Scientist: The target is a bacterial hemerythrin-like domain-containing protein: MRHPSLILLSHDHHHGLALALRCRKQALGRIKPMGVQGLEERAKEVREFFANNLERHFQAEEEILFPLIRSYAAESHPVIEDLLKEHQRIRREMARLEEKASLAKILFDLGDLLERHIRREERELFPLFEKYAAPAEAEKIKEEVEKILAGRNPKSKI

The starting nanobody is: QVQLQESGGGLVQPGGSLRLSCAASGFTDRILAMGWFRQAPGKEREFVAASFWLFGVTNYADSVKGRFTISTDNAKNTVYLQMNSLNSGDTAVYYCAAMKRGHVFFDYPESYNYWGQGTQVTVSS

Here is the predicted structure of the unmutated complex.
Amino acid sequence: MRHPSLILLSHDHHHGLALALRCRKQALGRIKPMGVQGLEERAKEVREFFANNLERHFQAEEEILFPLIRSYAAESHPVIEDLLKEHQRIRREMARLEEKASLAKILFDLGDLLERHIRREERELFPLFEKYAAPAEAEKIKEEVEKILAGRNPKSKI
Amino acid sequence: QVQLQESGGGLVQPGGSLRLSCAASGFTDRILAMGWFRQAPGKEREFVAASFWLFGVTNYADSVKGRFTISTDNAKNTVYLQMNSLNSGDTAVYYCAAMKRGHVFFDYPESYNYWGQGTQVTVSS
């Protein structure tokens, strides 16, 4: 059972994994509409997910979770460094979604990156938080995470 | 305007103690972390200690662990560095720094947006 402070973040991860799969399938021509129209529709979906969900998700991780986990667990340092680089790559790729000539490759690579990123957070990082987070701190951590996430658009569906 | 003002530096004998202070003013956003760095002549600026805003979680350079203690007084927006068991290797200009953005590496100078002017600490016999 996922720690209460992480539940909303894991909800974003569930949606992100589904989107990542759609990006890869779209790039391979396995989802309709095919061709340029389908690629552009998927790119729009990615930009919307980033604006509505991931932007604040990354902020909560960068301002709260990553610093705490890094302070708790020395073994987390390489993982956190990689995850931060991936946050920056994902941010940069958002601008590239306007590039029609390479859009299929961009979507495939972004889908691969997003899936690997999410799985690493769920499988490697979140367990370290759950191992080291003090119960007395859990309510405050949850509150601060929720404040950051509440500043985003609630249009996301389950 | 954001300002950081250090105080408490000076000359001290080996084995002695000093307490540095850094008063922060002019912040409109949350300060994510306050840190201390130092720079000896001819060397690069190096990390000493940092305090994270949530729970006051602390980080220390290995060379000062157990001898230096960072603490905060939130009512005064002030961070302190208590330096005990000083030796000649601690001689340096000590800088206070503040982080406003979501960086996670307290020990990297590049993570800090604001810097004080520095205060000299000299350990000599």

Colleague: All the structures and binding effects we discuss are computed, not measured.

Scientist: Numbering each chain sequentially, what do the binder mutations L54→N in CDR2 and K100→R, H103→N and F106→P in CDR3 do?

Colleague: Together they are predicted to impair binding. In the starting design, our baseline, L54 rests against target L68 and K140, F106 meets target P67, H103 grazes target E62, and K100 has no stable contact. The mutant cannot be placed reliably, and no single mutation can be blamed.

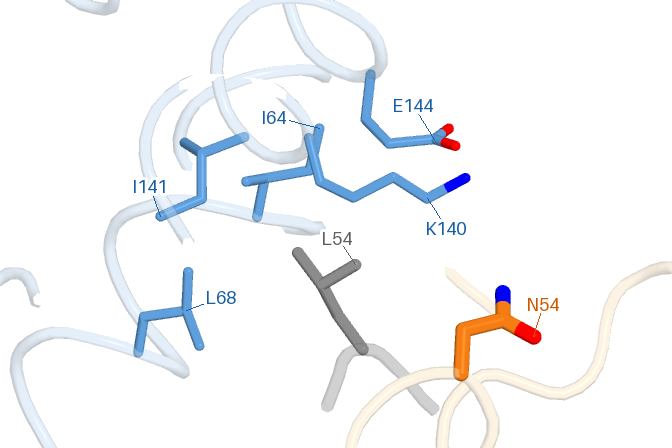
L54→N is overlaid on the baseline pose near target I64, L68, K140, I141 and E144, with the old side chain gray, the new one orange and target residues blue. Throughout, dashed lines are the polar contacts of just the one model drawn; the text goes by what most predictions agree on, which may be fewer bonds.

Scientist: What about F105→P in CDR3?

Colleague: It is predicted to be harmless but no help, so the baseline stays. F105 lies against target R70, E81 and L84, whereas proline keeps only L84. The pose shifts, and binder V104 loses target F66, P67 and L84. The contacts don't explain why this is tolerated.

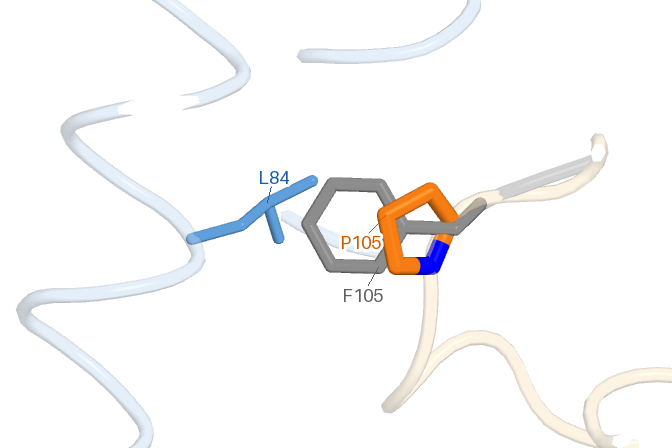
F105→P is shown beside target L84, with the old binder overlaid on the new pose.

Scientist: And T58→H in CDR2?

Colleague: That is predicted to improve binding and joins the baseline. Neither residue steadily touches the target, so the effect seems indirect. In a shifted pose, binder F55 trades target E137 for I64 and E144, and binder V57 gains target L68. Binder L32 and W53 leave target E63 and E144, respectively.

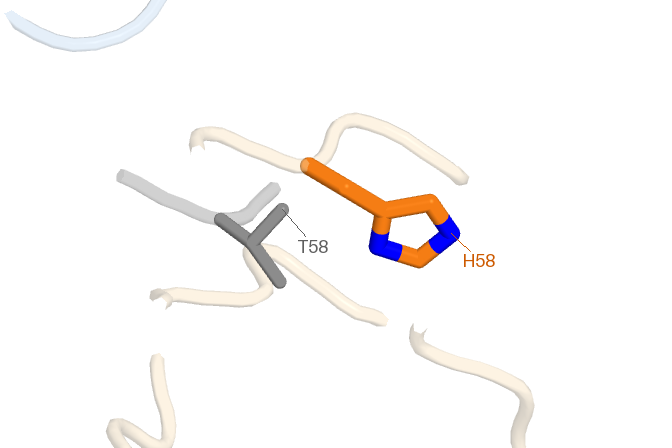
T58→H is shown with no target residue near enough to draw.

Scientist: How does D29→S in CDR1 fare?

Colleague: It comes out about level in the prediction and is not kept. Neither aspartate nor serine has a lasting target contact, which may explain why the charge matters little.

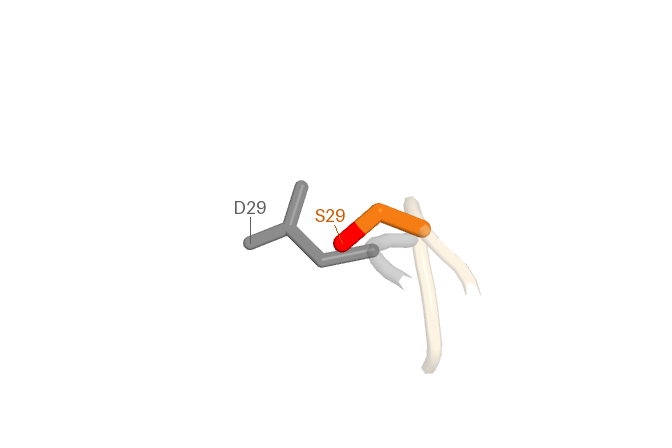
D29→S is shown with no target residue in drawing range.

Scientist: What happens with F52→D in CDR2?

Colleague: The calculation strongly disfavors it. F52 covers target P67 and L68, while the mutant has no dependable pose. A small, charged carboxylate probably makes a poor partner for these nonpolar side chains, since burying it means stripping away water.

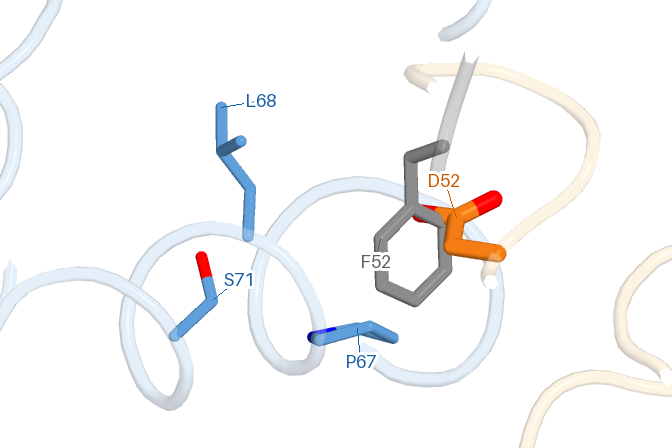
F52→D is shown with target P67, L68 and S71.

Scientist: And N59→Y in the same loop?

Colleague: It is predicted to diminish binding greatly. N59 only brushes target R70 and S71, and the mutant's placement is uncertain. Tyrosine may be too bulky here, though there are no new contacts to confirm that.

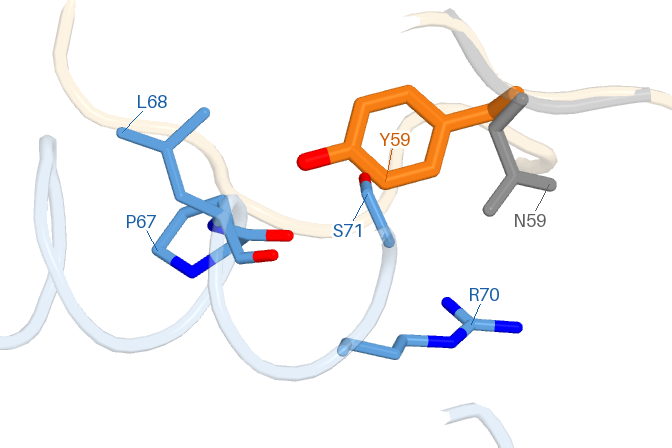
N59→Y is overlaid on the baseline pose near target P67, L68, R70 and S71.

Scientist: Suppose V57→I in CDR2 comes with H103→G, V104→G and Y108→R in CDR3?

Colleague: That mutant comes out far behind in the prediction, without a trustworthy pose. In the baseline, V57 contacts target L68 and Y72, H103 touches the target lightly, and Y108 has no steady partner. V104 nestles among target F66, P67, I80 and L84, its backbone hydrogen-bonding to target R70. The glycines could empty that hydrophobic patch and loosen the loop, but their effect is not isolated.

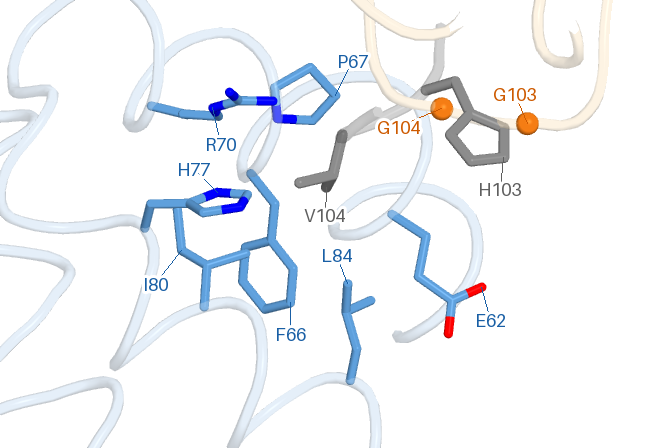
V104→G and H103→G are overlaid on the baseline pose near target E62, F66, P67, R70, H77, I80 and L84.

Scientist: What does V57→F do alone?

Colleague: It is predicted to be very harmful. Phenylalanine keeps valine's partners, target L68 and Y72, and adds E137. Binder N59 gains a hydrogen bond to the backbone of target S71, while binder F105 and F106 exchange some partners. These contacts don't explain the loss, though the ring may crowd the site.

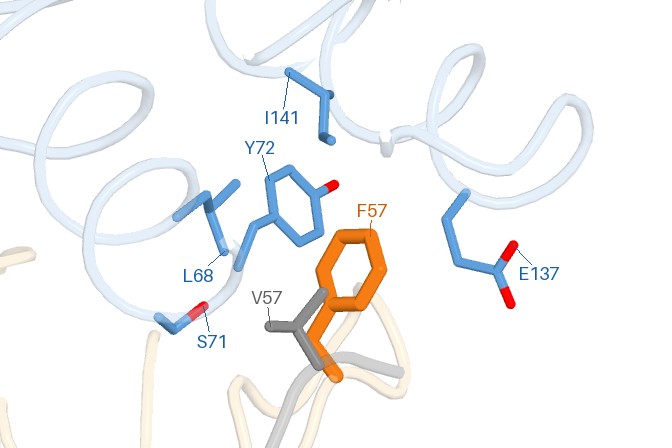
V57→F is shown with target L68, S71, Y72, E137 and I141.

Scientist: And V57→A?

Colleague: The calculation disfavors it. Alanine only skims target L68, S71 and Y72, although binder F106 gains target S71. Valine seems large enough to fill this nonpolar spot without overfilling it.

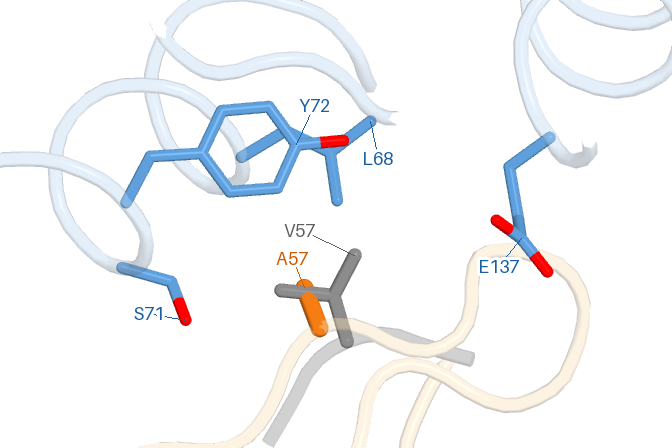
V57→A is shown with target L68, S71, Y72 and E137.

Scientist: How about L54→K with F55→V, both in CDR2?

Colleague: The pair is predicted to impair binding severely, and no reliable pose emerges. Baseline L54 just reaches target K140, but F55 lies among target I64, L68, K140, I141 and E144. Valine probably cannot fill the ring's space, and lysine may repel target K140. Either could be responsible.

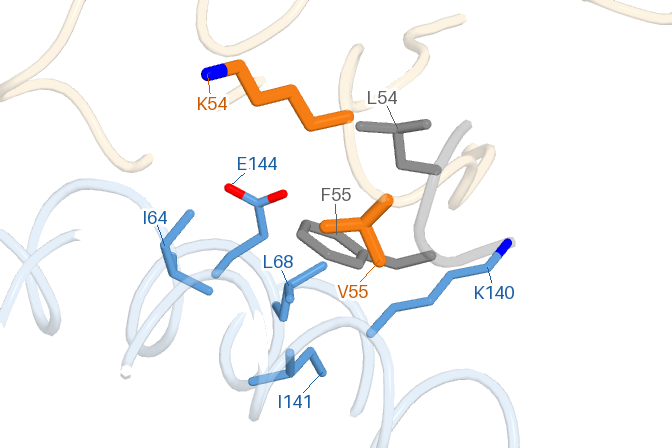
F55→V and L54→K are shown with target I64, L68, K140, I141 and E144.

Scientist: What of D29→S, R30→Q and A33→V in CDR1, plus W53→T in CDR2?

Colleague: This mutant is favored by the calculation, and all four mutations enter the baseline. Of the old residues, only R30 steadily engages the target, forming a salt bridge with E144 while sitting near the like charge of K147. None of the replacements makes a stable contact. However, binder L54 gains target E144, and binder G102 forms a backbone-to-backbone hydrogen bond with target E63. Relief of repulsion might contribute, but the credit belongs to the set.

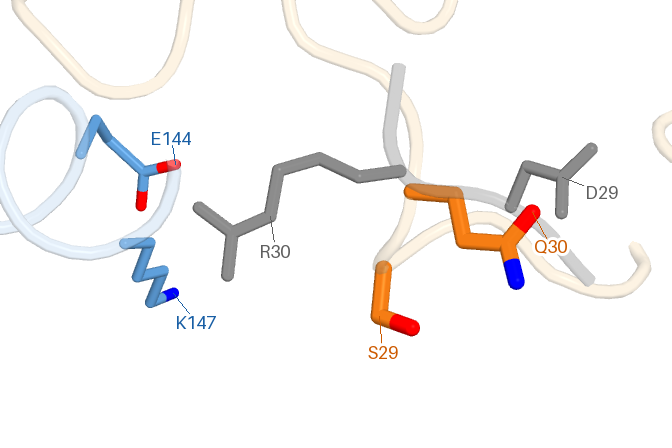
R30→Q and D29→S are shown with target E144 and K147.

Scientist: And L54→N with V57→I?

Colleague: They are predicted to diminish binding. L54 leans on target K140 and E144, which asparagine hardly reaches. Isoleucine keeps target L68 but swaps Y72 for E137 and I141. Binder G102 loses its hydrogen bond, and binder F106 leaves target R70. Leucine may better suit the carbon stems of the target's lysine and glutamate, though neither mutation is tested alone.

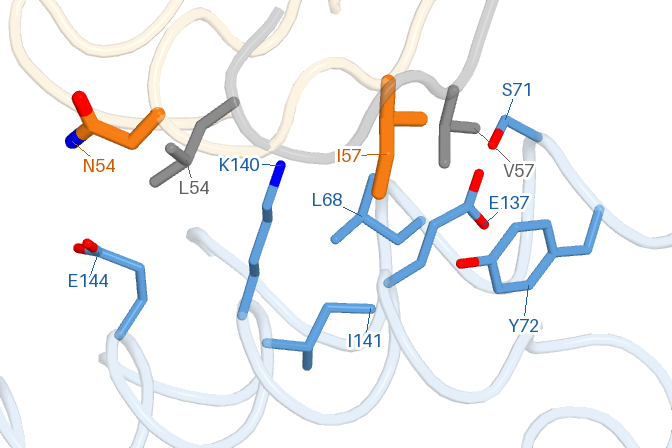
V57→I and L54→N are shown with target L68, S71, Y72, E137, K140, I141 and E144.

Scientist: What do H103→R and S111→Q in CDR3 do?

Colleague: They are predicted to boost binding greatly, and both join the baseline. Like histidine, arginine grazes target E62 and P67, though it drops E63. Position 111 has no steady contact either way. Binder L32, F52 and V57 gain target P67, S71 and E137, respectively. Meanwhile, binder N59 loses its packing against target S71, and target E63 loses its salt bridge to binder R101 and its hydrogen bond to binder G102. Positive charge may suit this acidic neighborhood, but the contacts neither explain so large a gain nor separate the mutations.

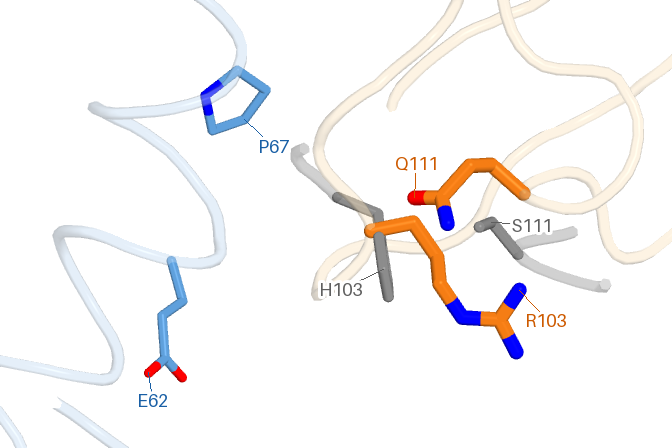
H103→R and S111→Q are shown with target E62 and P67.

Scientist: How does F55→L compare?

Colleague: It comes out far behind in the prediction. Leucine retains target L68, K140 and E144 but misses I64 and I141. Binder F52 and L54 also lose contacts, although binder R101 regains its bridge to target E63. Hydrophobicity alone appears insufficient without the ring's reach.

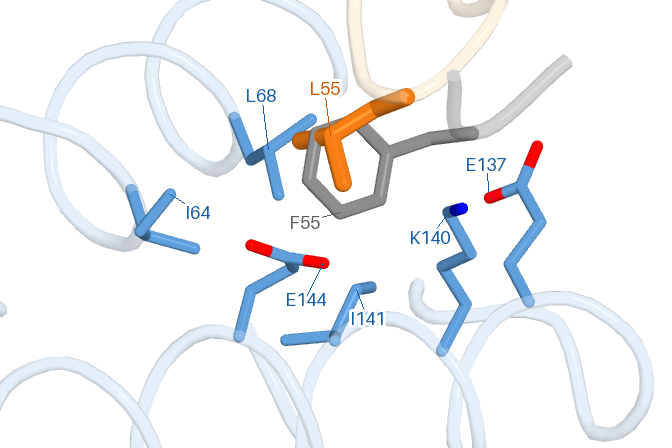
F55→L is shown with target I64, L68, E137, K140, I141 and E144.

Scientist: What about N59→V with R103→E?

Colleague: The calculation strongly disfavors the pair. N59 now hydrogen-bonds to both the backbone and side chain of target S71, whereas valine merely sits against it. Glutamate, like arginine, touches lightly, but brings negative charge beside target E62 and E63. Other contacts come and go. Lost hydrogen bonds and charge repulsion are both plausible causes.

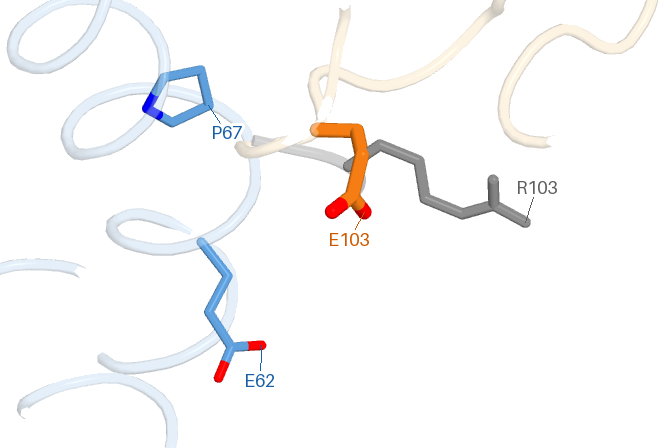
R103→E is shown with target E62 and P67.

Scientist: And F106→P by itself?

Colleague: It is predicted to impair binding sharply. F106 lies against target R70 and S71, while proline only brushes target P67, and binder L54 loses target K140. Proline offers less surface and restricts the backbone, and either may matter.

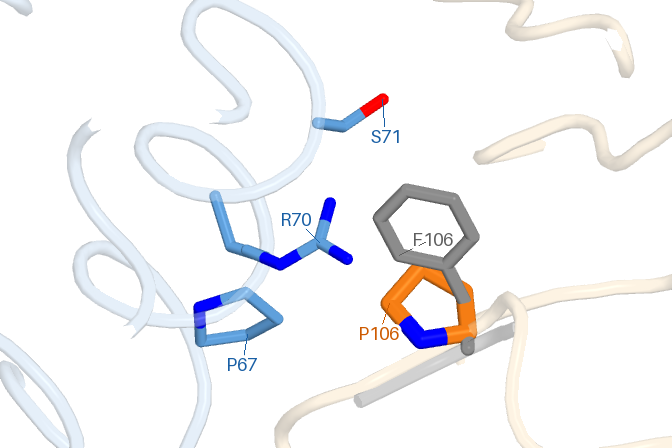
F106→P is shown with target P67, R70 and S71.

Scientist: Which design is best overall?

Colleague: The one carrying D29→S, R30→Q, A33→V, W53→T, T58→H, H103→R and S111→Q. It comes out far ahead of the start in the prediction, with a confidently modelled interface: QVQLQESGGGLVQPGGSLRLSCAASGFTSQILVMGWFRQAPGKEREFVAASFTLFGVHNYADSVKGRFTISTDNAKNTVYLQMNSLNSGDTAVYYCAAMKRGRVFFDYPEQYNYWGQGTQVTVSS

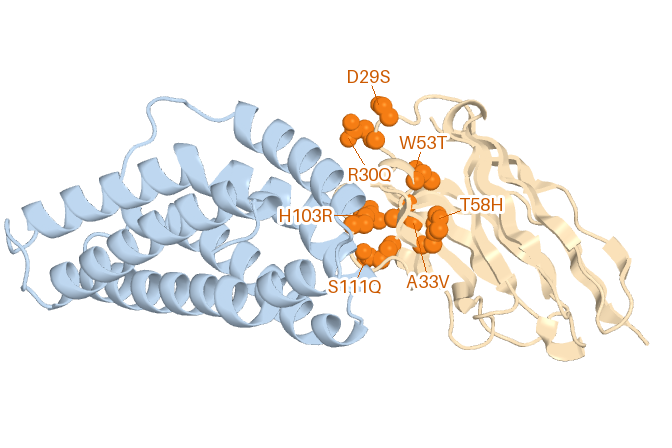
The final complex shows the target in pale blue and the binder in pale orange, with side chains that differ from the start as orange spheres.

Scientist: So what does this target want from a binder?

Colleague: The predictions favor closely fitted hydrophobic side chains against its helices. In CDR2, that means a ring at 52 over target P67 and L68, another at 55 reaching target I64 and I141, valine at 57 and probably leucine at 54. In CDR3, they favor phenylalanine at 106 against target R70 and S71, and probably valine at 104 against target F66, P67 and L84.

Around this core, the favored design pairs binder N59 with target S71, binder R101 with target E144, and binder D107 with target R70. Positive charge at binder position 103 looks preferable to negative, though only combined mutations support that.

The predictions argue against aspartate at binder position 52, smaller residues at 55, phenylalanine or alanine at 57, tyrosine at 59 and proline at 106, even though the starting design tolerates proline at 105.